Scientist: The starting design is a nanobody directed at a cyclic nucleotide-binding domain protein from Tetrahymena thermophila.

The target sequence, possibly one domain of the protein, is: MCSGQIGDKGASGLGSGLAKCINLSNLTLSLGGNQIGDEGASGLGSALANCVILSNLTLELDGNQIGDEGASVLGFALAKCINLSNLTLNLGQNQIGAKGASDLGSGLAKCINLSNLTLHLKDNEIDAKGTSGLGSALAKCINLSNLTLNLRLNQFDAKGASGLGSALAKCINLSNLTLELEQKQFICFGL

The nanobody starts as: QVQLVETGGGLVQPGGSLRLSCTASGFAVSLANLRWVRQAPGKGLEWLSGIRAQTGRKTYADSVKGRFTISRDNAKNTLYLQMNSLQPDDTAVYFCAAHPGYDYGGRYYFSEPDYWGQGTQVTVSS

Predicted structure:
């Protein structure tokens, strides 16, 4: 086992320290590949909710073990960061399904000042219901003008993609949209 | 050089069983998120099942849950799909795919590409 994996307890400990940084307006956390599960994601979210003047957040949690519960708690905890205007949230290669994706979107919809969102959900367990739920929730982000959404390598098909497109068509203030939905890419095969 | 090779396809009668194999080279299956996907004639890709590198967590599409079982053999560097109770609408080309983003220490390398095999044909007909 590689030493240095921070896990749930390490993520929660980092959160406790960050909660004391009450004047933090810009934060970047790179926590990819650290065996963080739902408990650790919850600890980080709760701590960030105390960073009330936070306006710019980059949170990289890719390659961890976060499921629906962690995604839900993180989304609703970030909703308490009412001054958040720019968010990059990387949750790729986790275990987030339909409920987690929908709840994450619903929590982020409560970030009333959010104008720029980059959301990476590549290689999770999101099905057609999840893409529709996420799309519907994000459509409620009334100040969102720029959205990058990466849903590659999930568990939906053309029906799910269409549902997402229909939901996002209701984003009246959206000026820029980048969607990455492709489920297969061409790879050169050795012969 | 990374390569995935599917074998075990063929013709089977309704109600029958097949076991597909996907042998990997160029990476260890224990360090990759692995999955099975199929494409029926004239249809798009349908995700069927996956196994996560770090946790071994297995997931299944509703259409195959209870009939298909994903597994891996790290010593043979091979991913399997056991398919039972096959019906004509299971007729498809079956692909394995891998995202080998972990090292033996469990570190994740986000930029690793996704790799696909060339597929193996499964035909279910009387």
């Amino acid at each position: 086992m590689c030493s240095g994996q921070i896990g749930d307890k390490g993520a929660s400990g980092l959160g406790s320290g960050l909660a004391k940084c009450i004047n933090l307006s810009n934060l970047t956390l790179s926590l990819g590949g650290n065996q963080i599960g739902d408990e650790g994601a919850s600890g980080l979210g709760s701590a960030l909710a105390n960073c009330v003047i936070l306006s710019n957040l980059t949170l990289e949690l890719d390659g961890n073990q976060i499921g629906d519960e962690g995604a839900s708690v993180l989304g609703f905890a970030l909703a308490k960061c009412i001054n958040l205007s720019n968010l990059t949230l990387n949750l790729g290669q986790n275990q987030i399904g339909a409920k987690g994706a929908s709840d994450l979107g619903s929590g982020l919809a409560k970030c009333i000042n959010l104008s720029n969102l980059t959301l990476h959900l590549k290689d999770n367990e999101i099905d057609a219901k999840g893409t529709s739920g996420l799309g519907s929730a994000l459509a409620k982000c009334i100040n969102l003008s720029n959205l990058t959404l990466n849903l590659r390598l999930n568990q939906f098909d053309a029906k799910g993609a269409s549902g997402l497109g229909s939901a996002l068509a209701k984003c009246i203030n959206l000026s820029n949209l980048t969607l990455e939905l492709e489920q297969k890419q061409f790879i050169c095969f050795g012969l | 050089q990374v390569q995935l090779v599917e074998t075990g396809g063929g013709l089977v009668q309704p109600g029958g069983s097949l076991r597909l194999s996907c042998t990997a080279s160029g990476f260890a299956v224990s360090l990759a998120n692995l999955r099975w996907v199929r494409q029926a004639p004239g249809k798009g890709l349908e995700w069927l099942s996956g196994i996560r590198a770090q946790t071994g967590r297995k997931t299944y599409a509703d259409s195959v849950k209870g009939r298909f079982t994903i597994s891996r053999d790290n010593a043979k560097n091979t991913l399997y799909l056991q398919m039972n109770s096959l019906q004509p609408d299971d007729t498809a080309v079956y692909f394995c795919a891998a995202h080998p983003g972990y090292d033996y220490g469990g570190r994740y390398y986000f930029s690793e590409p996704d790799y696909w095999g060339q597929g193996t044909q499964v035909t279910v007909s009387s």

How does it sit on the target?

Colleague: The predictions give it no settled position. None of these nanobodies has been made or assayed, so every structure and outcome is computed. Numbering runs sequentially along each chain, not by an antibody scheme. Each trial is compared with the parent sequence, meaning the best design up to that point.

Scientist: What comes of Asp103→Thr with Tyr108→Trp, both in CDR3?

Colleague: The pair scores above the start and becomes the parent sequence. The nanobody now takes a defined position, though neither new residue touches the target consistently. One substitution removes a negative charge and the other enlarges an aromatic side chain, but the contacts don't reveal which matters.

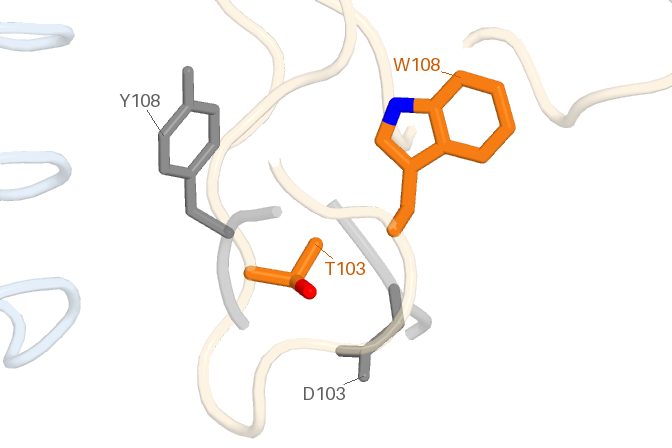
Asp103→Thr and Tyr108→Trp, with the old binder overlaid on the new pose: old side chains are gray, new ones orange, and target residues blue, though none is near enough to appear here. The close-ups each come from a single predicted structure, whose polar contacts are dashed; some don't hold up in repeat predictions, and the text doesn't count them.

Scientist: And Arg52→Leu, in CDR2?

Colleague: That scores far below the parent sequence. Arg52 forms a salt bridge with target Asp123 and hydrogen bonds to the target backbone at Asn94 and Asp123. Leucine's hydrocarbon side chain can do neither, which probably explains why the variant cannot be placed reliably.

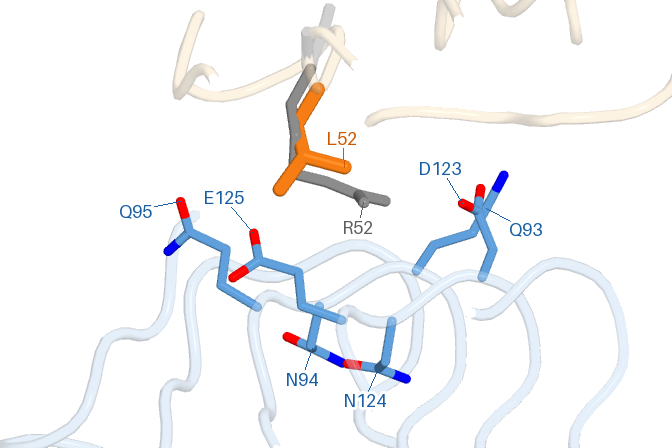
Arg52→Leu, overlaid on the parent pose beside target Asn94, Asp123 and Glu125.

Scientist: Suppose Arg35→Lys in CDR1 is combined with Arg52→Tyr.

Colleague: The result scores far below the parent sequence, and its docking is uncertain. Arg35 only grazes target Leu153 and Gln183, and lysine keeps its charge. Tyrosine can donate a hydrogen bond but cannot replace Arg52's salt bridge. That makes position 52 the likelier cause, though this trial doesn't separate them.

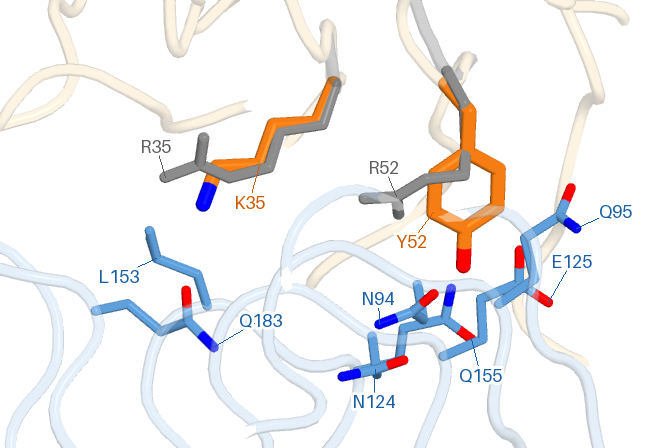
Arg35→Lys and Arg52→Tyr on the parent pose, with target Asn94, Leu153 and Gln183.

Scientist: How does Asp114→Ala in CDR3 fare?

Colleague: It scores above the parent sequence and is carried forward. Aspartate lies against target Lys184, whereas alanine rests on target Leu153, a natural partner for a methyl group. The whole nanobody shifts, too. Its Arg35 gains a salt bridge to target Asp123 and packing against Leu153, and its framework Leu45 meets target Gln183. In exchange, binder Thr59 leaves target Glu125, and the backbone of binder Pro100 loses a hydrogen bond to target Gln93. The benefit may come as much from this reseating as from alanine's own contact.

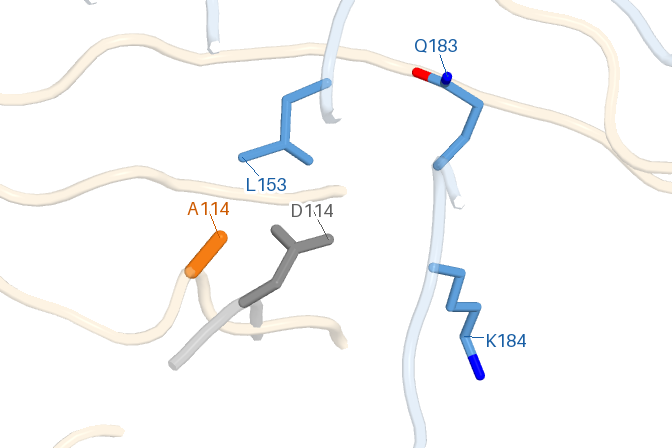
Asp114→Ala with target Leu153, Gln183 and Lys184.

Scientist: What about His99→Tyr, in the same loop?

Colleague: This variant scores far below the parent sequence. His99 leans on target Lys122 and hydrogen bonds to target Asp123, while with tyrosine no clear binding arrangement emerges. Its longer side chain may be unable to put a donor in the same spot without crowding the interface.

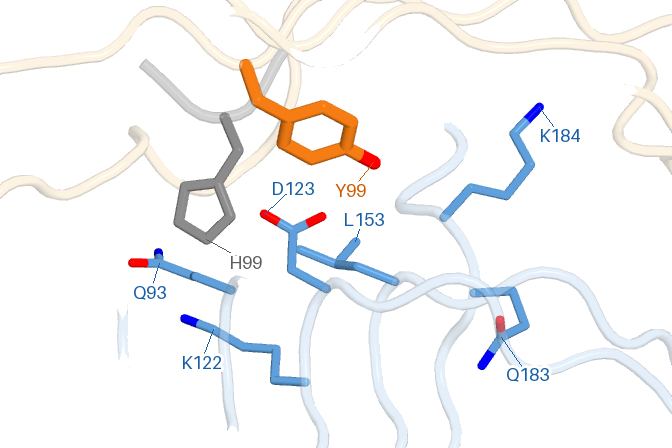
His99→Tyr with target Gln93, Lys122, Asp123 and Leu153.

Scientist: Take Glu112→Asp and Ala114→Leu together, both in CDR3.

Colleague: Together they score far below the parent sequence. Asp112 keeps glutamate's salt bridge to target Lys122 and adds one to Arg152, but Leu114 fails to hold alanine's contact with target Leu153. Elsewhere, binder Asn33 and Gln54 lose their hydrogen bonds to target Asp123 and Gly63, and binder Leu45 parts from target Gln183. A shorter acid or a bulkier neighbor could each disturb the fit, so an extra salt bridge is no guarantee of a better design.

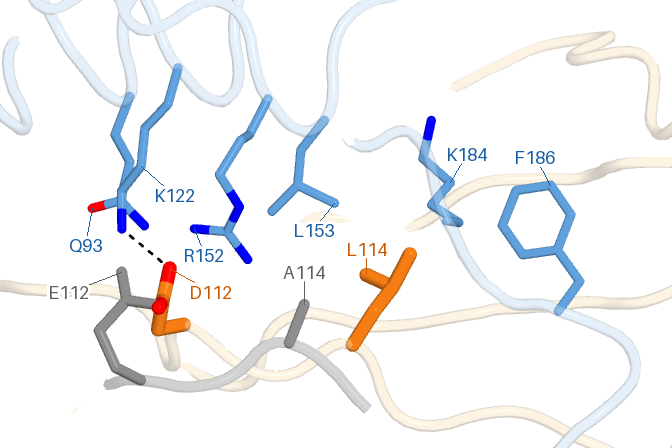
Glu112→Asp and Ala114→Leu with target Lys122, Arg152 and Leu153.

Scientist: Where does Arg52→Ala with Glu112→Thr land?

Colleague: It scores far below the parent sequence, without a dependable position on the target. Two salt bridges disappear, from Arg52 to target Asp123 and from Glu112 to target Lys122. Short, neutral side chains can supply neither, although the cost of each loss is unknown.

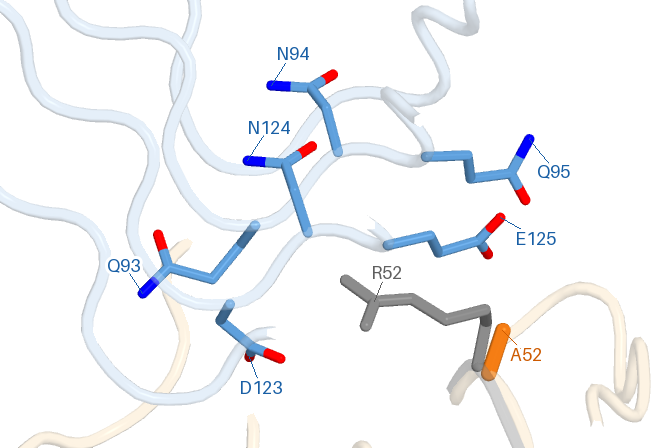
Arg52→Ala on the parent pose, near target Asn94 and Asp123.

Scientist: What happens in CDR2 with Gln54→Ser and Thr55→Tyr?

Colleague: That combination scores far below the parent sequence. Both original residues lie against target Gln65, with Gln54 hydrogen bonding to it and to the Gly63 backbone, and Thr55 to target Gln95. The variant has no well-defined placement. Serine may be too short to reach, tyrosine too large to fit, or both.

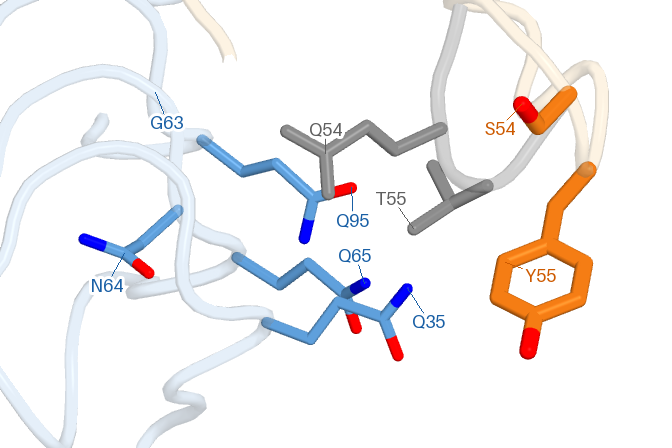
Gln54→Ser and Thr55→Tyr on the parent pose, with target Gly63, Gln65 and Gln95.

Scientist: And Arg52→Thr alongside Tyr115→Leu in CDR3?

Colleague: They score far below the parent sequence and leave the docking unresolved. Threonine is polar but lacks the reach and charge that arginine brings to target Asp123. Tyr115 rests against target Leu191, so replacing its ring may contribute as well.

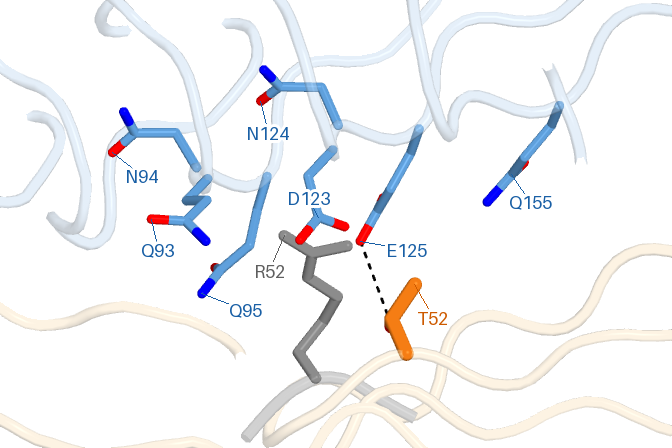
Arg52→Thr with target Asn94, Asp123 and Gln155.

Scientist: What if Tyr115→Leu comes with Glu112→Asp instead?

Colleague: Even with Arg52 intact, this scores far below the parent sequence and finds no definite position. Shortening the acid may strain its link to target Lys122, and leucine may fit target Leu191 less well than tyrosine does. Neither substitution appears alone, so the cause stays open.

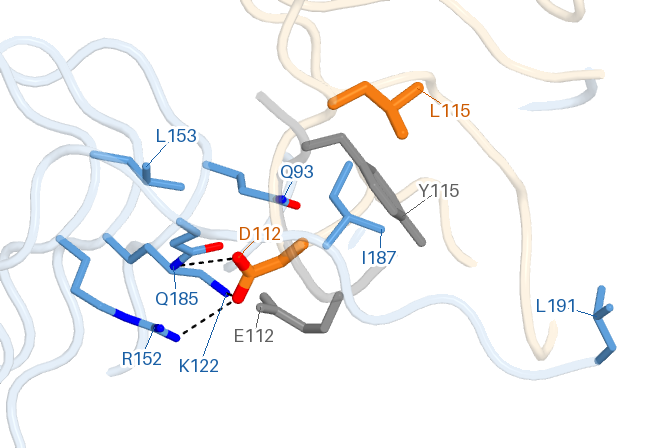
Glu112→Asp and Tyr115→Leu with target Lys122, Arg152 and Leu191.

Scientist: How about Thr103→Val by itself?

Colleague: It scores far below the parent sequence, and the placement becomes unreliable. Valine merely swaps a hydroxyl for a methyl, and Thr103 has no lasting contact with the target, so the contacts don't explain the drop.

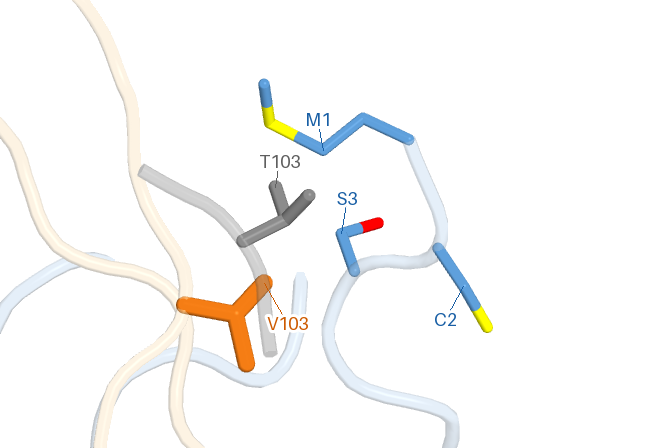
Thr103→Val with target Met1, Cys2 and Ser3.

Scientist: What does Gly101→Ala do in CDR3?

Colleague: Alanine scores above the parent sequence and is kept. Neither residue is in regular contact with the target, but nearby binder His99 gains packing against target Asp123. Alanine allows fewer backbone conformations than glycine, so it may steady the loop.

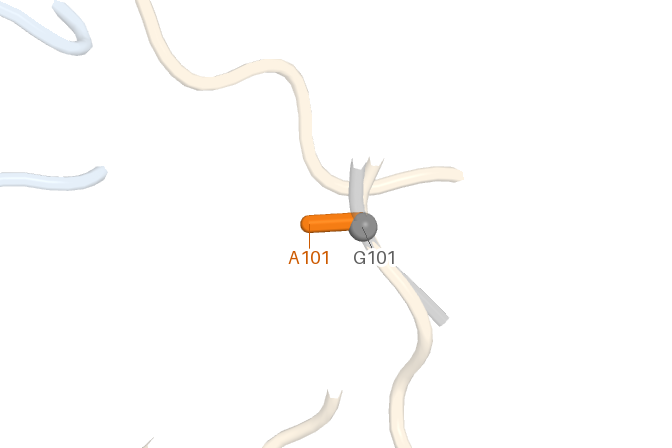
Gly101→Ala, with no target residue close enough to draw.

Scientist: Now consider Thr103→Val with Ser111→Tyr, also in CDR3.

Colleague: This pair scores above the parent sequence, and both substitutions are carried forward. Neither position engages the target persistently, before or after, so an effect on loop shape is only a guess. Valine fares very differently here than it does alone, but both Ala101 and Tyr111 are new since that trial, and either could account for the difference.

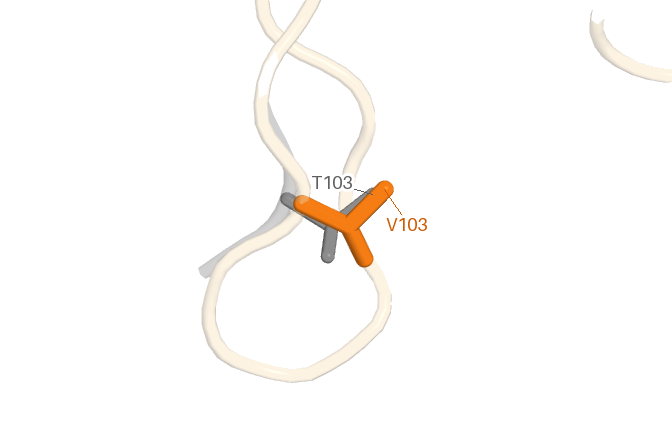
Thr103→Val, with no target residue within drawing distance.

Scientist: How does Gln54→Leu in CDR2 compare?

Colleague: Leucine scores far below the parent sequence, with no convincing pose. Gln54 sits against target Gln65 and hydrogen bonds to the Gly63 backbone. Leucine offers similar bulk without the amide, which suggests that the hydrogen bond matters. The earlier serine variant fits that reading, if reach is needed too.

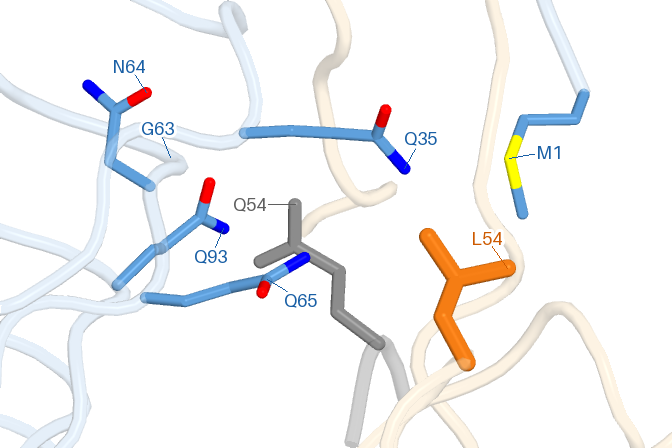
Gln54→Leu with target Gly63, Asn64 and Gln65.

Scientist: And Arg52→Leu paired with Gly106→Val in CDR3?

Colleague: That design scores far below the parent sequence and doesn't settle on the target. It gives up Arg52's bonds to target Asn94 and Asp123. Valine might also distort the backbone through which Gly106 hydrogen bonds to target Gln35, but Arg52→Leu causes a large drop alone, so valine's effect can't be read.

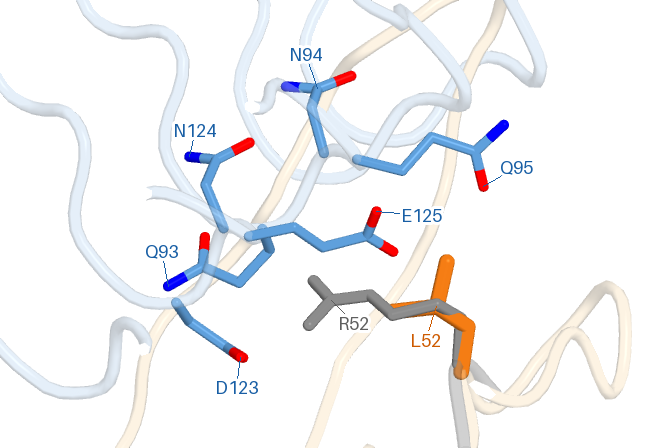
Arg52→Leu on the parent pose, among target Asn94, Gln95 and Asp123.

Scientist: Which design is best overall?

Colleague: The one carrying Gly101→Ala, Asp103→Val, Tyr108→Trp, Ser111→Tyr and Asp114→Ala relative to the start, all in CDR3. It scores far above the starting design, and its interface is predicted with confidence.

Its sequence is: QVQLVETGGGLVQPGGSLRLSCTASGFAVSLANLRWVRQAPGKGLEWLSGIRAQTGRKTYADSVKGRFTISRDNAKNTLYLQMNSLQPDDTAVYFCAAHPAYVYGGRWYFYEPAYWGQGTQVTVSS

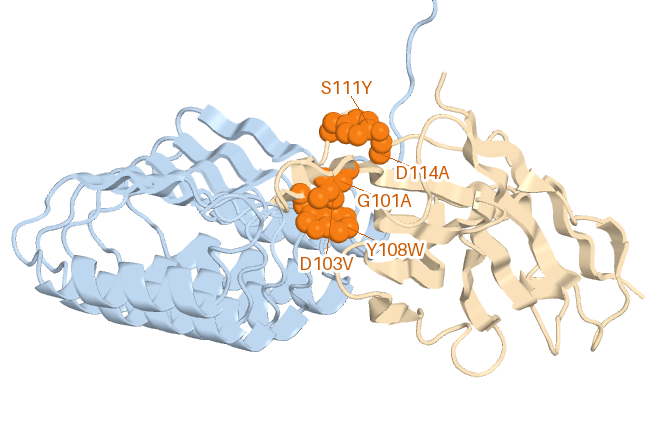
The whole final complex, with the target pale blue, the binder pale orange and side chains that differ from the start as orange spheres.

Scientist: So what does this target want from a binder?

Colleague: The predictions favor polar partners for its loops, centered on target Asp123. Binder Arg35 and Arg52 form salt bridges to it and hydrogen bonds to the target backbone, while binder Asn33 and His99 also hydrogen bond to Asp123. Around that center, binder Glu112 pairs with target Lys122, and binder Arg57 with target Glu125. In CDR2, Gln54 and Thr55 supply hydrogen bonds to target Gly63 and Gln95.

Binder residues 106 to 108 hydrogen bond along the target loop from Gly32 to Gln35, and binder Phe110 covers target Gly63 and Gln93. A small nonpolar side chain at binder position 114 suits target Leu153, and framework Leu45, Phe95 and Trp116 gather around target Lys184.

The clearest things to avoid are a neutral replacement for Arg52, tyrosine at 99 and leucine at 54. Replacing Glu112 or Tyr115, or enlarging Thr55 or Ala114, is also disfavored, though only seen in combination. The predictions also favor Ala101, Val103 and Tyr111 together, despite their lack of direct contacts, but disfavor that valine without the other two.